Client: Which surface of the target does this nanobody cover?

Consultant: It covers a patch of helices and loops on the HD domain of Thermus thermophilus Cas3, a CRISPR-associated nuclease and helicase. The patch mixes aromatic side chains, charges and exposed backbone. All structures and outcomes here come from a model, with nothing measured in an assay.

Client: The target sequence is: SGNPFHPLLAHMLDTAAVALAVLRMEPPRTRALYAEDWGLPEEGALAWAAALVGLHDLGKASPVFQAGWEEGKERVQRAGLPFGELLDWVAHGVFTELFLRRLLKEKGLPERAANDLAAALGAHHGFPANAEEKSRARRHLRTEDPLWKEARRWLLEEVFRRLGAPLPPSQGNGEARPEAVLRVMALASFADWV

The starting binder is: QVQLVESGGGLVQAGGSLRLSCAASGSTSRIDLMGWYRQAPGKQRELVAAIILDRYTNYADSVKGRFTISRGNAKNTVYLQMNSLSVEDTAVYYCAAGYEPYSGSTITESDFQYWGQGTQVTVSS

This is the structural model for those sequences.
Amino acid sequence: SGNPFHPLLAHMLDTAAVALAVLRMEPPRTRALYAEDWGLPEEGALAWAAALVGLHDLGKASPVFQAGWEEGKERVQRAGLPFGELLDWVAHGVFTELFLRRLLKEKGLPERAANDLAAALGAHHGFPANAEEKSRARRHLRTEDPLWKEARRWLLEEVFRRLGAPLPPSQGNGEARPEAVLRVMALASFADWV
Amino acid sequence: QVQLVESGGGLVQAGGSLRLSCAASGSTSRIDLMGWYRQAPGKQRELVAAIILDRYTNYADSVKGRFTISRGNAKNTVYLQMNSLSVEDTAVYYCAAGYEPYSGSTITESDFQYWGQGTQVTVSS
């Protein structure tokens, strides 16, 4: 494809593969908790968790991040994605949260579950972004060319497709259990450092 | 796991210039943030300049327009060009490196995981 984010996709898939390998080495009781967390057969639950972990870097598919290094900037420009006005730095995790809130809901998760997972996957050193940080990120998005959102949607769909990750069924009031979200967040932190 | 080595410090007359260099070695592939702090005798260590990736800079008000931070091509080296020096710039200058901060306008010491040993800059009148 003409999508300039093939290198980012490769990185995201590598991170997901590490997460999946870690999960497969966990004790049977831990693997069963993932199945219980998401109401999925064990294999599907592990693939789902691994796919989510692969997405924690989705915020790098943003003008702020790509403009920050010359090779990325050139690749994106060659593909025809306009940067617009370059504003002050915002951490990519803040963008990951904002992007995933919408894209996970579009994929079919209940809004509350999508928001909680997005916050966890975008968290910086275990801390979700505060309101001011999100406001700064939203300022960047107000003038963003729609092709950026199309590219991020492609990234998300490819990660899920390549992992064979199922969408978990709705549970109760449409919320993910706090411990389920925390397990994914901890896994993402570990996989990012391996 | 990351080592930082400063160079370029020394004695300079007021109005003069110096260029500090900092070379990072070790596991540097995840270093997104590099910067310079300084500590004058009896004072708290303060941020002088920082750069995120190759582009997003932050400067102390006292050095804006006089100092310029930049990164080398391989992202393993950071430079501080110091012009129009005055006696108030006398301090030990520390190179620091770390990971992605939340904001380019709010960078704190906790954003830096690795620190150099420091290089003395002395500005004579």
């Amino acid at each position: 494809s003409g999508n300039p984010f093939h290198p980012l996709l490769a990185h995201m898939l590598d991170t997901a593969a590490v997460a999946l390998a870690v999960l497969r080495m966990e004790p049977p009781r831990t693997r069963a908790l993932y199945a219980e967390d998401w109401g999925l057969p064990e294999e599907g639950a592990l693939a789902w968790a691994a796919a989510l972990v692969g997405l924690h870097d989705l915020g790098k598919a943003s003008p702020v991040f790509q403009a920050g290094w010359e090779e990325g900037k050139e690749r994106v420009q060659r593909a025809g994605l306009p940067f617009g006005e370059l504003l002050d730095w915002v951490a990519h995790g803040v963008f990951t949260e904002l992007f995933l809130r919408r894209l996970l809901k579009e994929k079919g998760l209940p809004e509350r579950a999508a928001n909680d997972l997005a916050a966890a996957l975008g968290a910086h050193h275990g801390f979700p972004a505060n309101a001011e940080e999100k406001s700064r990120a939203r300022r960047h998005l107000r003038t963003e060319d729609p092709l950026w959102k199309e590219a991020r949607r492609w990234l998300l769909e490819e990660v899920f497709r390549r992992l064979g990750a199922p969408l978990p069924p709705s549970q109760g009031n449409g919320e993910a259990r706090p411990e389920a979200v925390l397990r994914v967040m901890a896994l993402a932190s570990f996989a990012d450092w391996v | 796991q990351v080592q930082l080595v400063e160079s370029g410090g020394g004695l300079v007359q007021a109005g003069g210039s110096l260029r500090l260099s900092c070379a990072a070695s070790g596991s540097t592939s995840r270093i997104d943030l590099m910067g310079w702090y300084r500590q004058a005798p009896g004072k708290q260590r303060e941020l002088v300049a920082a750069i995120i990736l190759d582009r997003y800079t932050n400067y102390a008000d006292s050095v804006k327009g006089r100092f310029t931070i930049s990164r080398g091509n391989a992202k393993n080296t950071v430079y501080l060009q110091m012009n129009s020096l005055s006696v108030e710039d006398t301090a030990v200058y520390y190179c620091a490196a770390g990971y992605e901060p939340y904001s380019g306008s709010t960078i704190t010491e906790s954003d830096f995981q690795y620190w150099g040993q420091g290089t003395q800059v002395t500005v004579s009148s």

Numbering runs sequentially along each chain, without an antibody scheme. With this binder as the reference, what does Y102P in CDR3 do?

Consultant: The swap is predicted to be very damaging. Binder Tyr102 lies against target Val94, His124, Ala129 and Glu133, and hydrogen bonds to the backbone of Ala91, His124 and Phe127. With proline, the model finds no reliable placement for the binder. Proline removes both the aromatic ring and the backbone NH, which this version of the loop may be unable to spare.

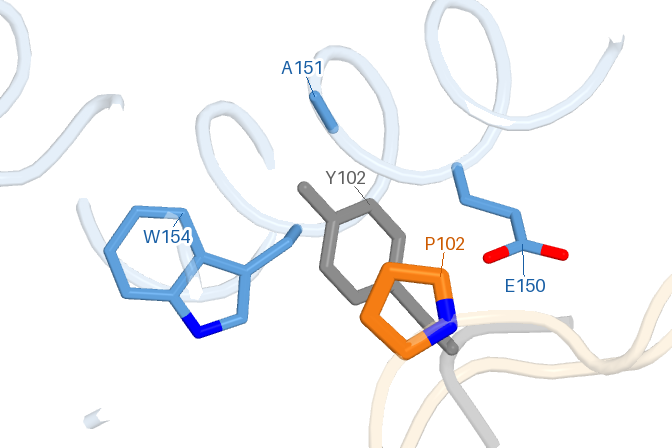
Y102P with the old binder laid onto the new pose, showing the old side chain in gray, the new one in orange and target Glu150, Ala151 and Trp154 in blue. Dashes in these pictures mark polar contacts in a single prediction; the description keeps to bonds found in a majority of the models.

Client: And Y102F?

Consultant: This variant is far less likely to bind, by the model, and has no trustworthy pose. Phenylalanine lacks only the hydroxyl, which suggests that tyrosine's hydrogen bonding to the target backbone helps seat the starting loop.

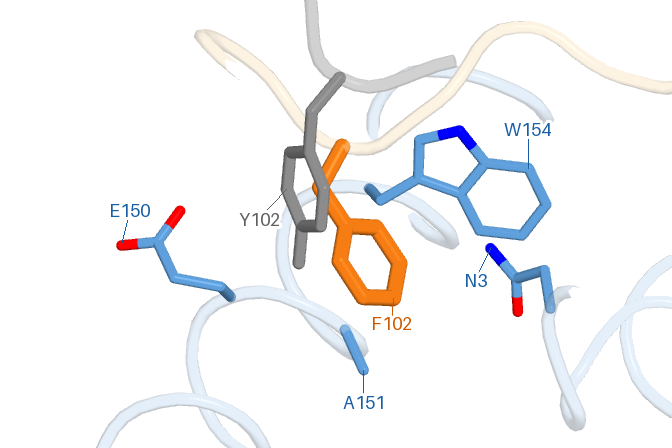
Y102F, with the old binder overlaid on the new pose and target Asn3, Glu150, Ala151 and Trp154 drawn.

Client: What about D54H in CDR2 with Y99H in CDR3?

Consultant: The pair is expected to help, and this variant becomes the reference. Binder His54 keeps the backbone hydrogen bond to target Gly68 and adds packing against Trp69, while binder His99 rests on target Trp193 as the tyrosine does. Nearby, binder Arg55 gains a salt bridge to target Glu70, though CDR3 gives up some contacts. A ring may suit this aromatic, acidic edge better than a carboxylate, but neither swap is tested alone.

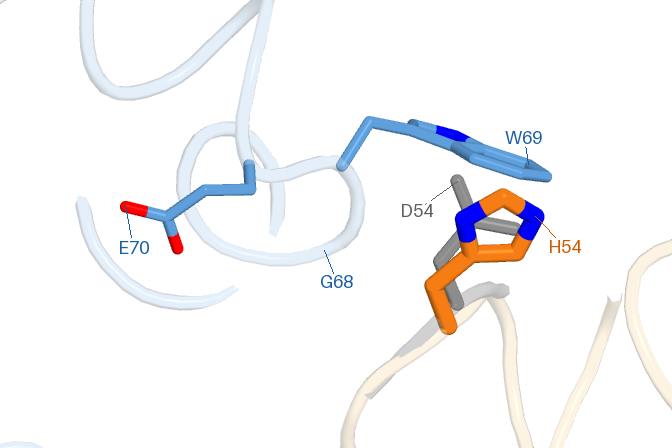
D54H with target Gly68, Trp69 and Glu70.

Client: How does R30M in CDR1 fare alongside E100N and S103T in CDR3?

Consultant: Together they are expected to hurt badly. Binder Met30 loses the arginine's hydrogen bond to the backbone of target Asp192. The shorter Asn100 still reaches target Trp89 and the His92 side chain, but lacks the glutamate's bond to the His92 backbone. Binder Thr103 trades a bond to target Glu133 for contacts with Gly93, Ala123 and Phe127. The whole binder shifts, so the blame cannot be divided.

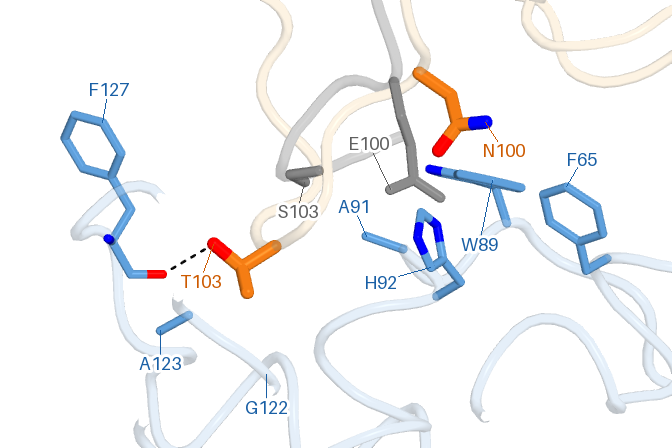
E100N and S103T among target residues including Trp89, His92, Ala123 and Phe127.

Client: Suppose the swaps are E100L and S103T.

Consultant: By the model, that variant is much less likely to bind. Leucine cannot reproduce the side-chain hydrogen bonds from binder Glu100 to target His92, and threonine may disturb the bond from binder Ser103 to target Glu133. Both are inferences, since no dependable complex emerges.

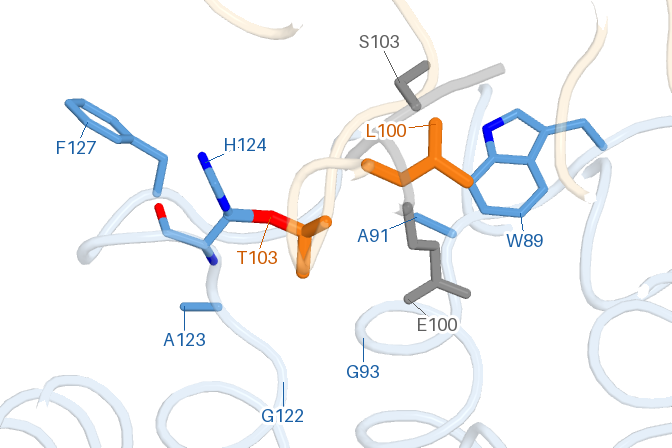
E100L and S103T, with the old binder laid onto the new pose, near target Trp89, Ala91, His124 and Phe127.

Client: What happens with G104I, further along CDR3?

Consultant: It is predicted to be advantageous, and joins the reference. Binder Gly104 only grazes target Trp89 and Arg136, whereas isoleucine settles against Trp89. Binder Pro101 and Tyr102 also gain hydrogen bonds to target Trp89 and His124, respectively. The branched side chain plausibly covers the indole while steadying the loop.

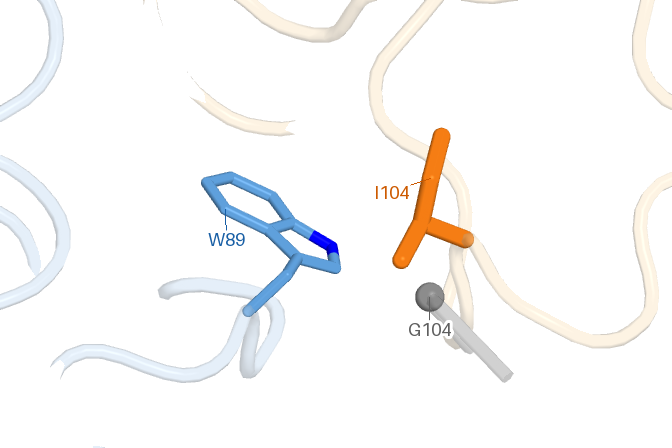
G104I beside target Trp89.

Client: And L53G with H54D in CDR2?

Consultant: These swaps are predicted to be severely damaging. In the reference, binder Leu53 nestles against target Phe65, Gly68 and Trp69, and binder His54 also leans on that tryptophan. The variant cannot be placed with confidence, perhaps because glycine and aspartate leave this aromatic patch uncovered.

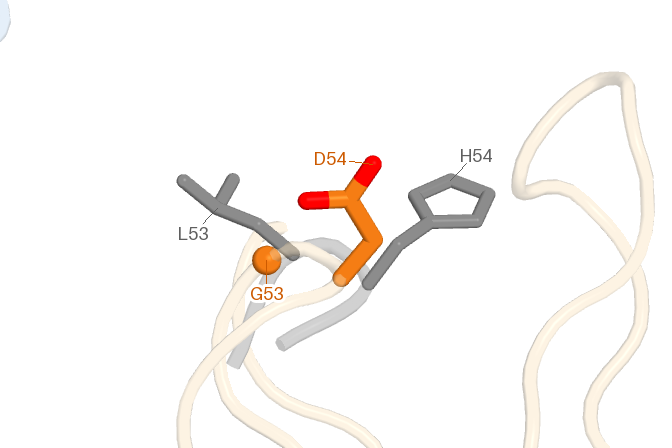
L53G and H54D, with the old binder laid onto the new pose and no target residue drawn.

Client: What does E100V do?

Consultant: It is expected to hurt. Binder Val100 keeps the contact with target Trp89, and its backbone still bonds to His124, but it loses the packing against Ala91 and His92 and the hydrogen bonds to His92. New contacts around target Trp193 and Val194 apparently fail to make up for the carboxylate.

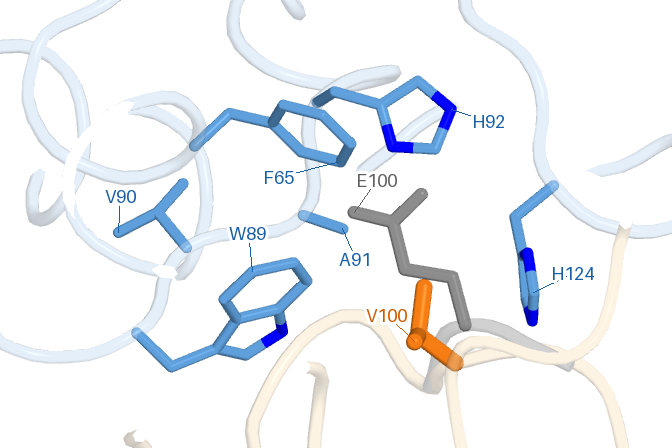
E100V with target Trp89, Ala91, His92 and His124.

Client: How about R30H, L53V and Y102L, a swap in each CDR?

Consultant: The variant is less likely to bind, by the model. Binder His30 loses the salt bridge that Arg30 makes to target Asp192 in this reference. The smaller Val53 no longer reaches target Phe65. Binder Leu102 touches target Glu133 and pairs with the Ala91 backbone, but lacks tyrosine's bonds to His124 and Phe127. Any of these losses could contribute. A pose survives without the tyrosine hydroxyl, so the need for it seems to depend on context.

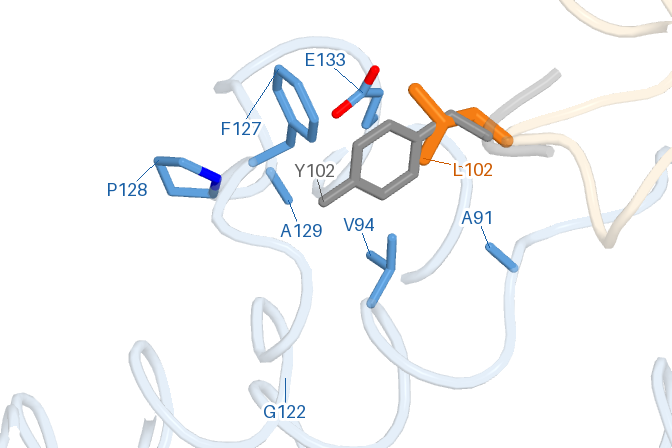
Y102L with target residues including Ala91, Val94, Phe127 and Glu133.

Client: What if R30H comes with I52W and R55V in CDR2?

Consultant: That combination is expected to hurt greatly, and yields no convincing pose. In the reference, binder Ile52 sits against target Trp89, where a tryptophan may be too bulky. Binder Arg55 lies along target Ala67 and Gly68 and bonds to the Ala67 backbone, which valine's side chain cannot do. The salt bridge to target Asp192 is also at risk, so the cause stays open.

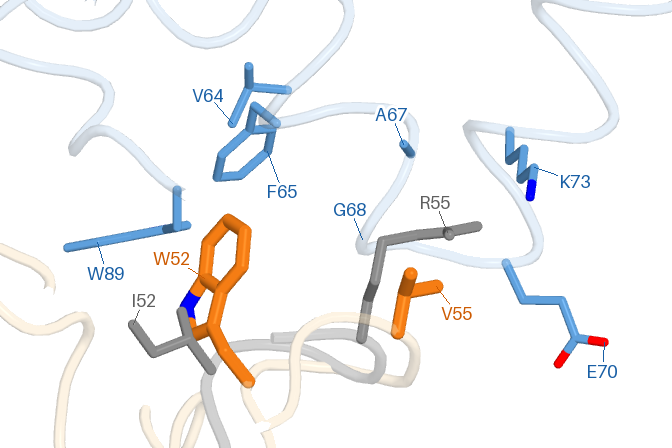
I52W and R55V with target residues including Ala67, Gly68, Glu70 and Trp89.

Client: And E100L by itself?

Consultant: It is predicted to be highly damaging. Binder Leu100 touches only target Trp89, losing the bonds to His92 and also the backbone bond to His124 that valine retains. Binder Tyr102 comes away from target Glu133 as well. With CDR3 in this shape, the site seems to prefer a long hydrogen-bond acceptor to a hydrophobic group.

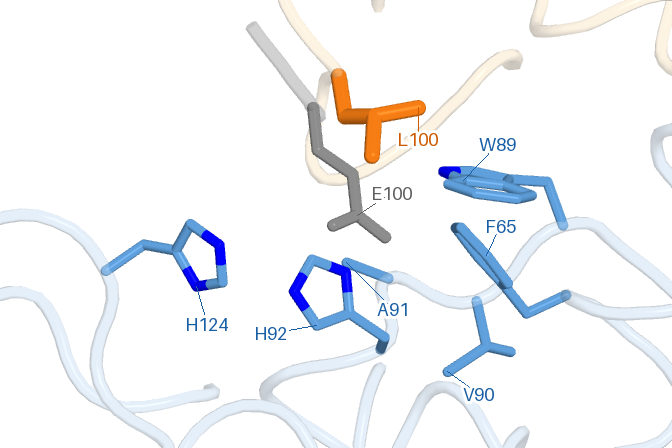
E100L with target Trp89, Ala91, His92 and His124.

Client: What about R30Y?

Consultant: The swap is predicted to be tolerated, with little change, and the reference keeps its arginine. Binder Tyr30 gives up the salt bridge to target Asp192 and the packing there and at Trp193, bonding to the Asp192 backbone instead. A positive charge therefore looks dispensable here.

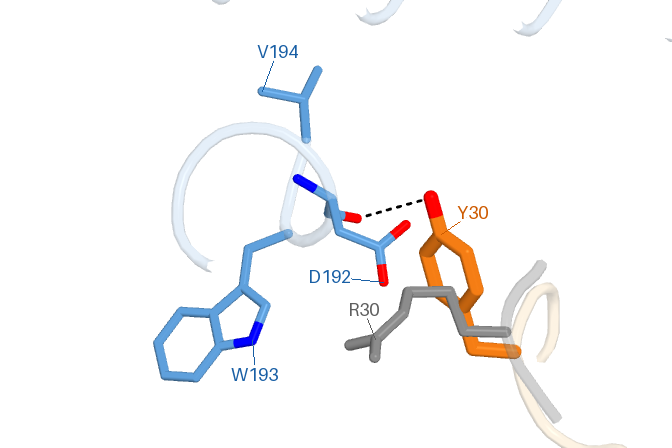
R30Y beside target Asp192, Trp193 and Val194.

Client: How do H54D and I104R fare?

Consultant: They leave the binder far less likely to bind, by the model, with no credible placement. Aspartate removes the ring that meets target Trp69, and arginine puts a long, charged chain where isoleucine meets target Trp89. Disturbing both tryptophan contacts may explain it, though the swaps cannot be judged separately.

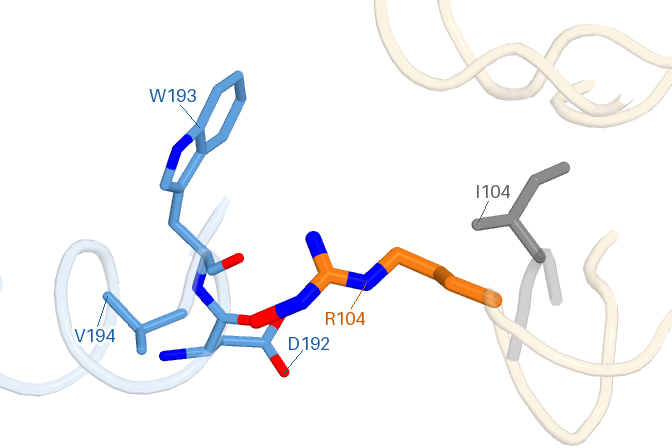
I104R, with the old binder overlaid on the new pose and target Asp192, Trp193 and Val194 drawn.

Client: What comes of P101G, Y102P and I104T in CDR3?

Consultant: The trio is predicted to be advantageous, and this variant becomes the reference. The pose shifts, and binder Pro102 now lies against target Trp89, taking over the backbone hydrogen bond that binder Pro101 makes to it in the old loop. Binder Gly101 only brushes that tryptophan, and Thr104 meets target Glu133. Binder Glu100 loses its packing against target Trp89 and Ala91 and its bond to the His92 backbone, and approaches the like-charged Asp192, so the contacts alone do not explain the gain. Since Y102P alone is predicted to be very damaging in the starting binder, the neighboring glycine may let the loop accommodate proline, but no variant isolates that.

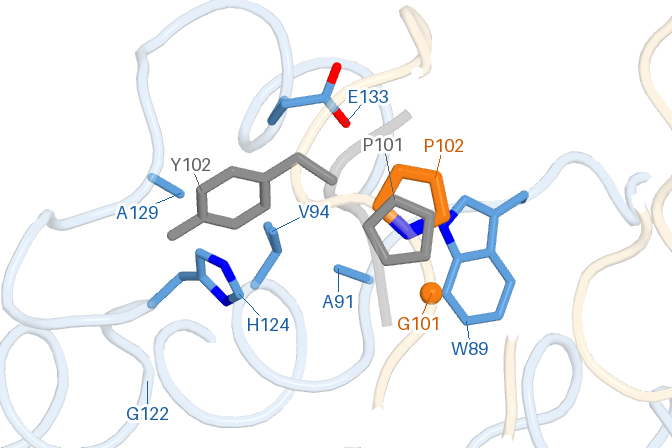
P101G and Y102P with target residues including Trp89, Ala91, His124 and Glu133.

Client: And L53I?

Consultant: It is expected to hurt, so leucine stays. Binder Ile53 keeps the contacts with target Phe65, Gly68 and Trp69 and even adds Trp89. However, binder His54 and Lys75 part from target Trp69, and binder Arg55 loses its salt bridge to target Glu70. Branching closer to the backbone may push these neighbors out of place.

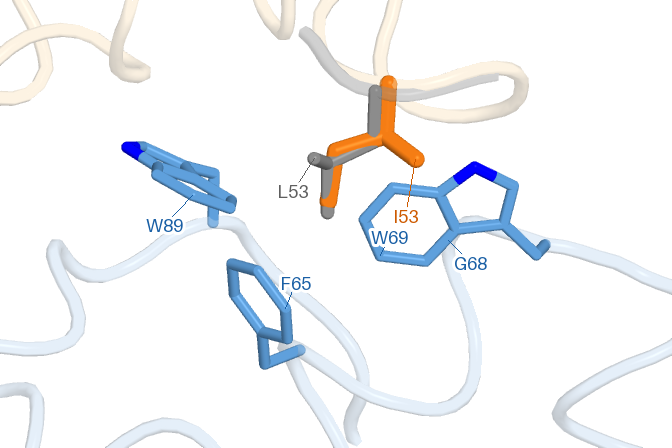
L53I with target Phe65, Gly68, Trp69 and Trp89.

Client: Which design comes out best overall?

Consultant: The one carrying D54H, Y99H, P101G, Y102P and G104T relative to the start. By the model, it is far more likely to bind than the starting nanobody.

Its sequence is: QVQLVESGGGLVQAGGSLRLSCAASGSTSRIDLMGWYRQAPGKQRELVAAIILHRYTNYADSVKGRFTISRGNAKNTVYLQMNSLSVEDTAVYYCAAGHEGPSTSTITESDFQYWGQGTQVTVSS

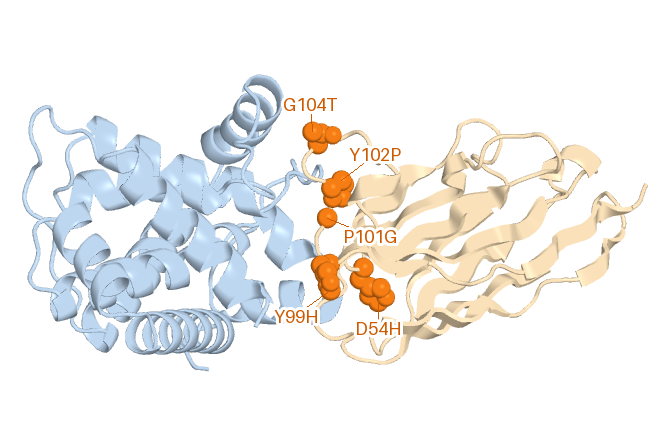
The whole final complex, with the target pale blue, the binder pale orange and the side chains that differ from the start as orange spheres.

Client: What does this target want from a binder?

Consultant: The predictions favor covering target Trp69 and Trp89. Binder Leu53 and His54, with framework Arg71 and Lys75, surround the first, while binder Ile52, Tyr56 and Pro102 cover the second. In CDR2 they favor leucine over isoleucine at 53, and designs with a moderate hydrophobic side chain at 52, histidine at 54 and arginine at 55 within reach of target Glu70. Hydrogen bonds to the backbone of target Val64 and Gly68 accompany that packing.

In CDR3, glutamate is favored at 100 over valine or leucine, although that comparison comes from the earlier loop shape. Positions 101, 102 and 104 are best treated as a unit: tyrosine is preferred at 102 after Pro101, but the combination of Gly101, Pro102 and Thr104 does better. Binder position 30 accepts arginine or tyrosine. The predictions argue against hydrophobic swaps at 100, combinations that strip packing from the target's tryptophans, and changing Tyr102 without regard to its neighbors.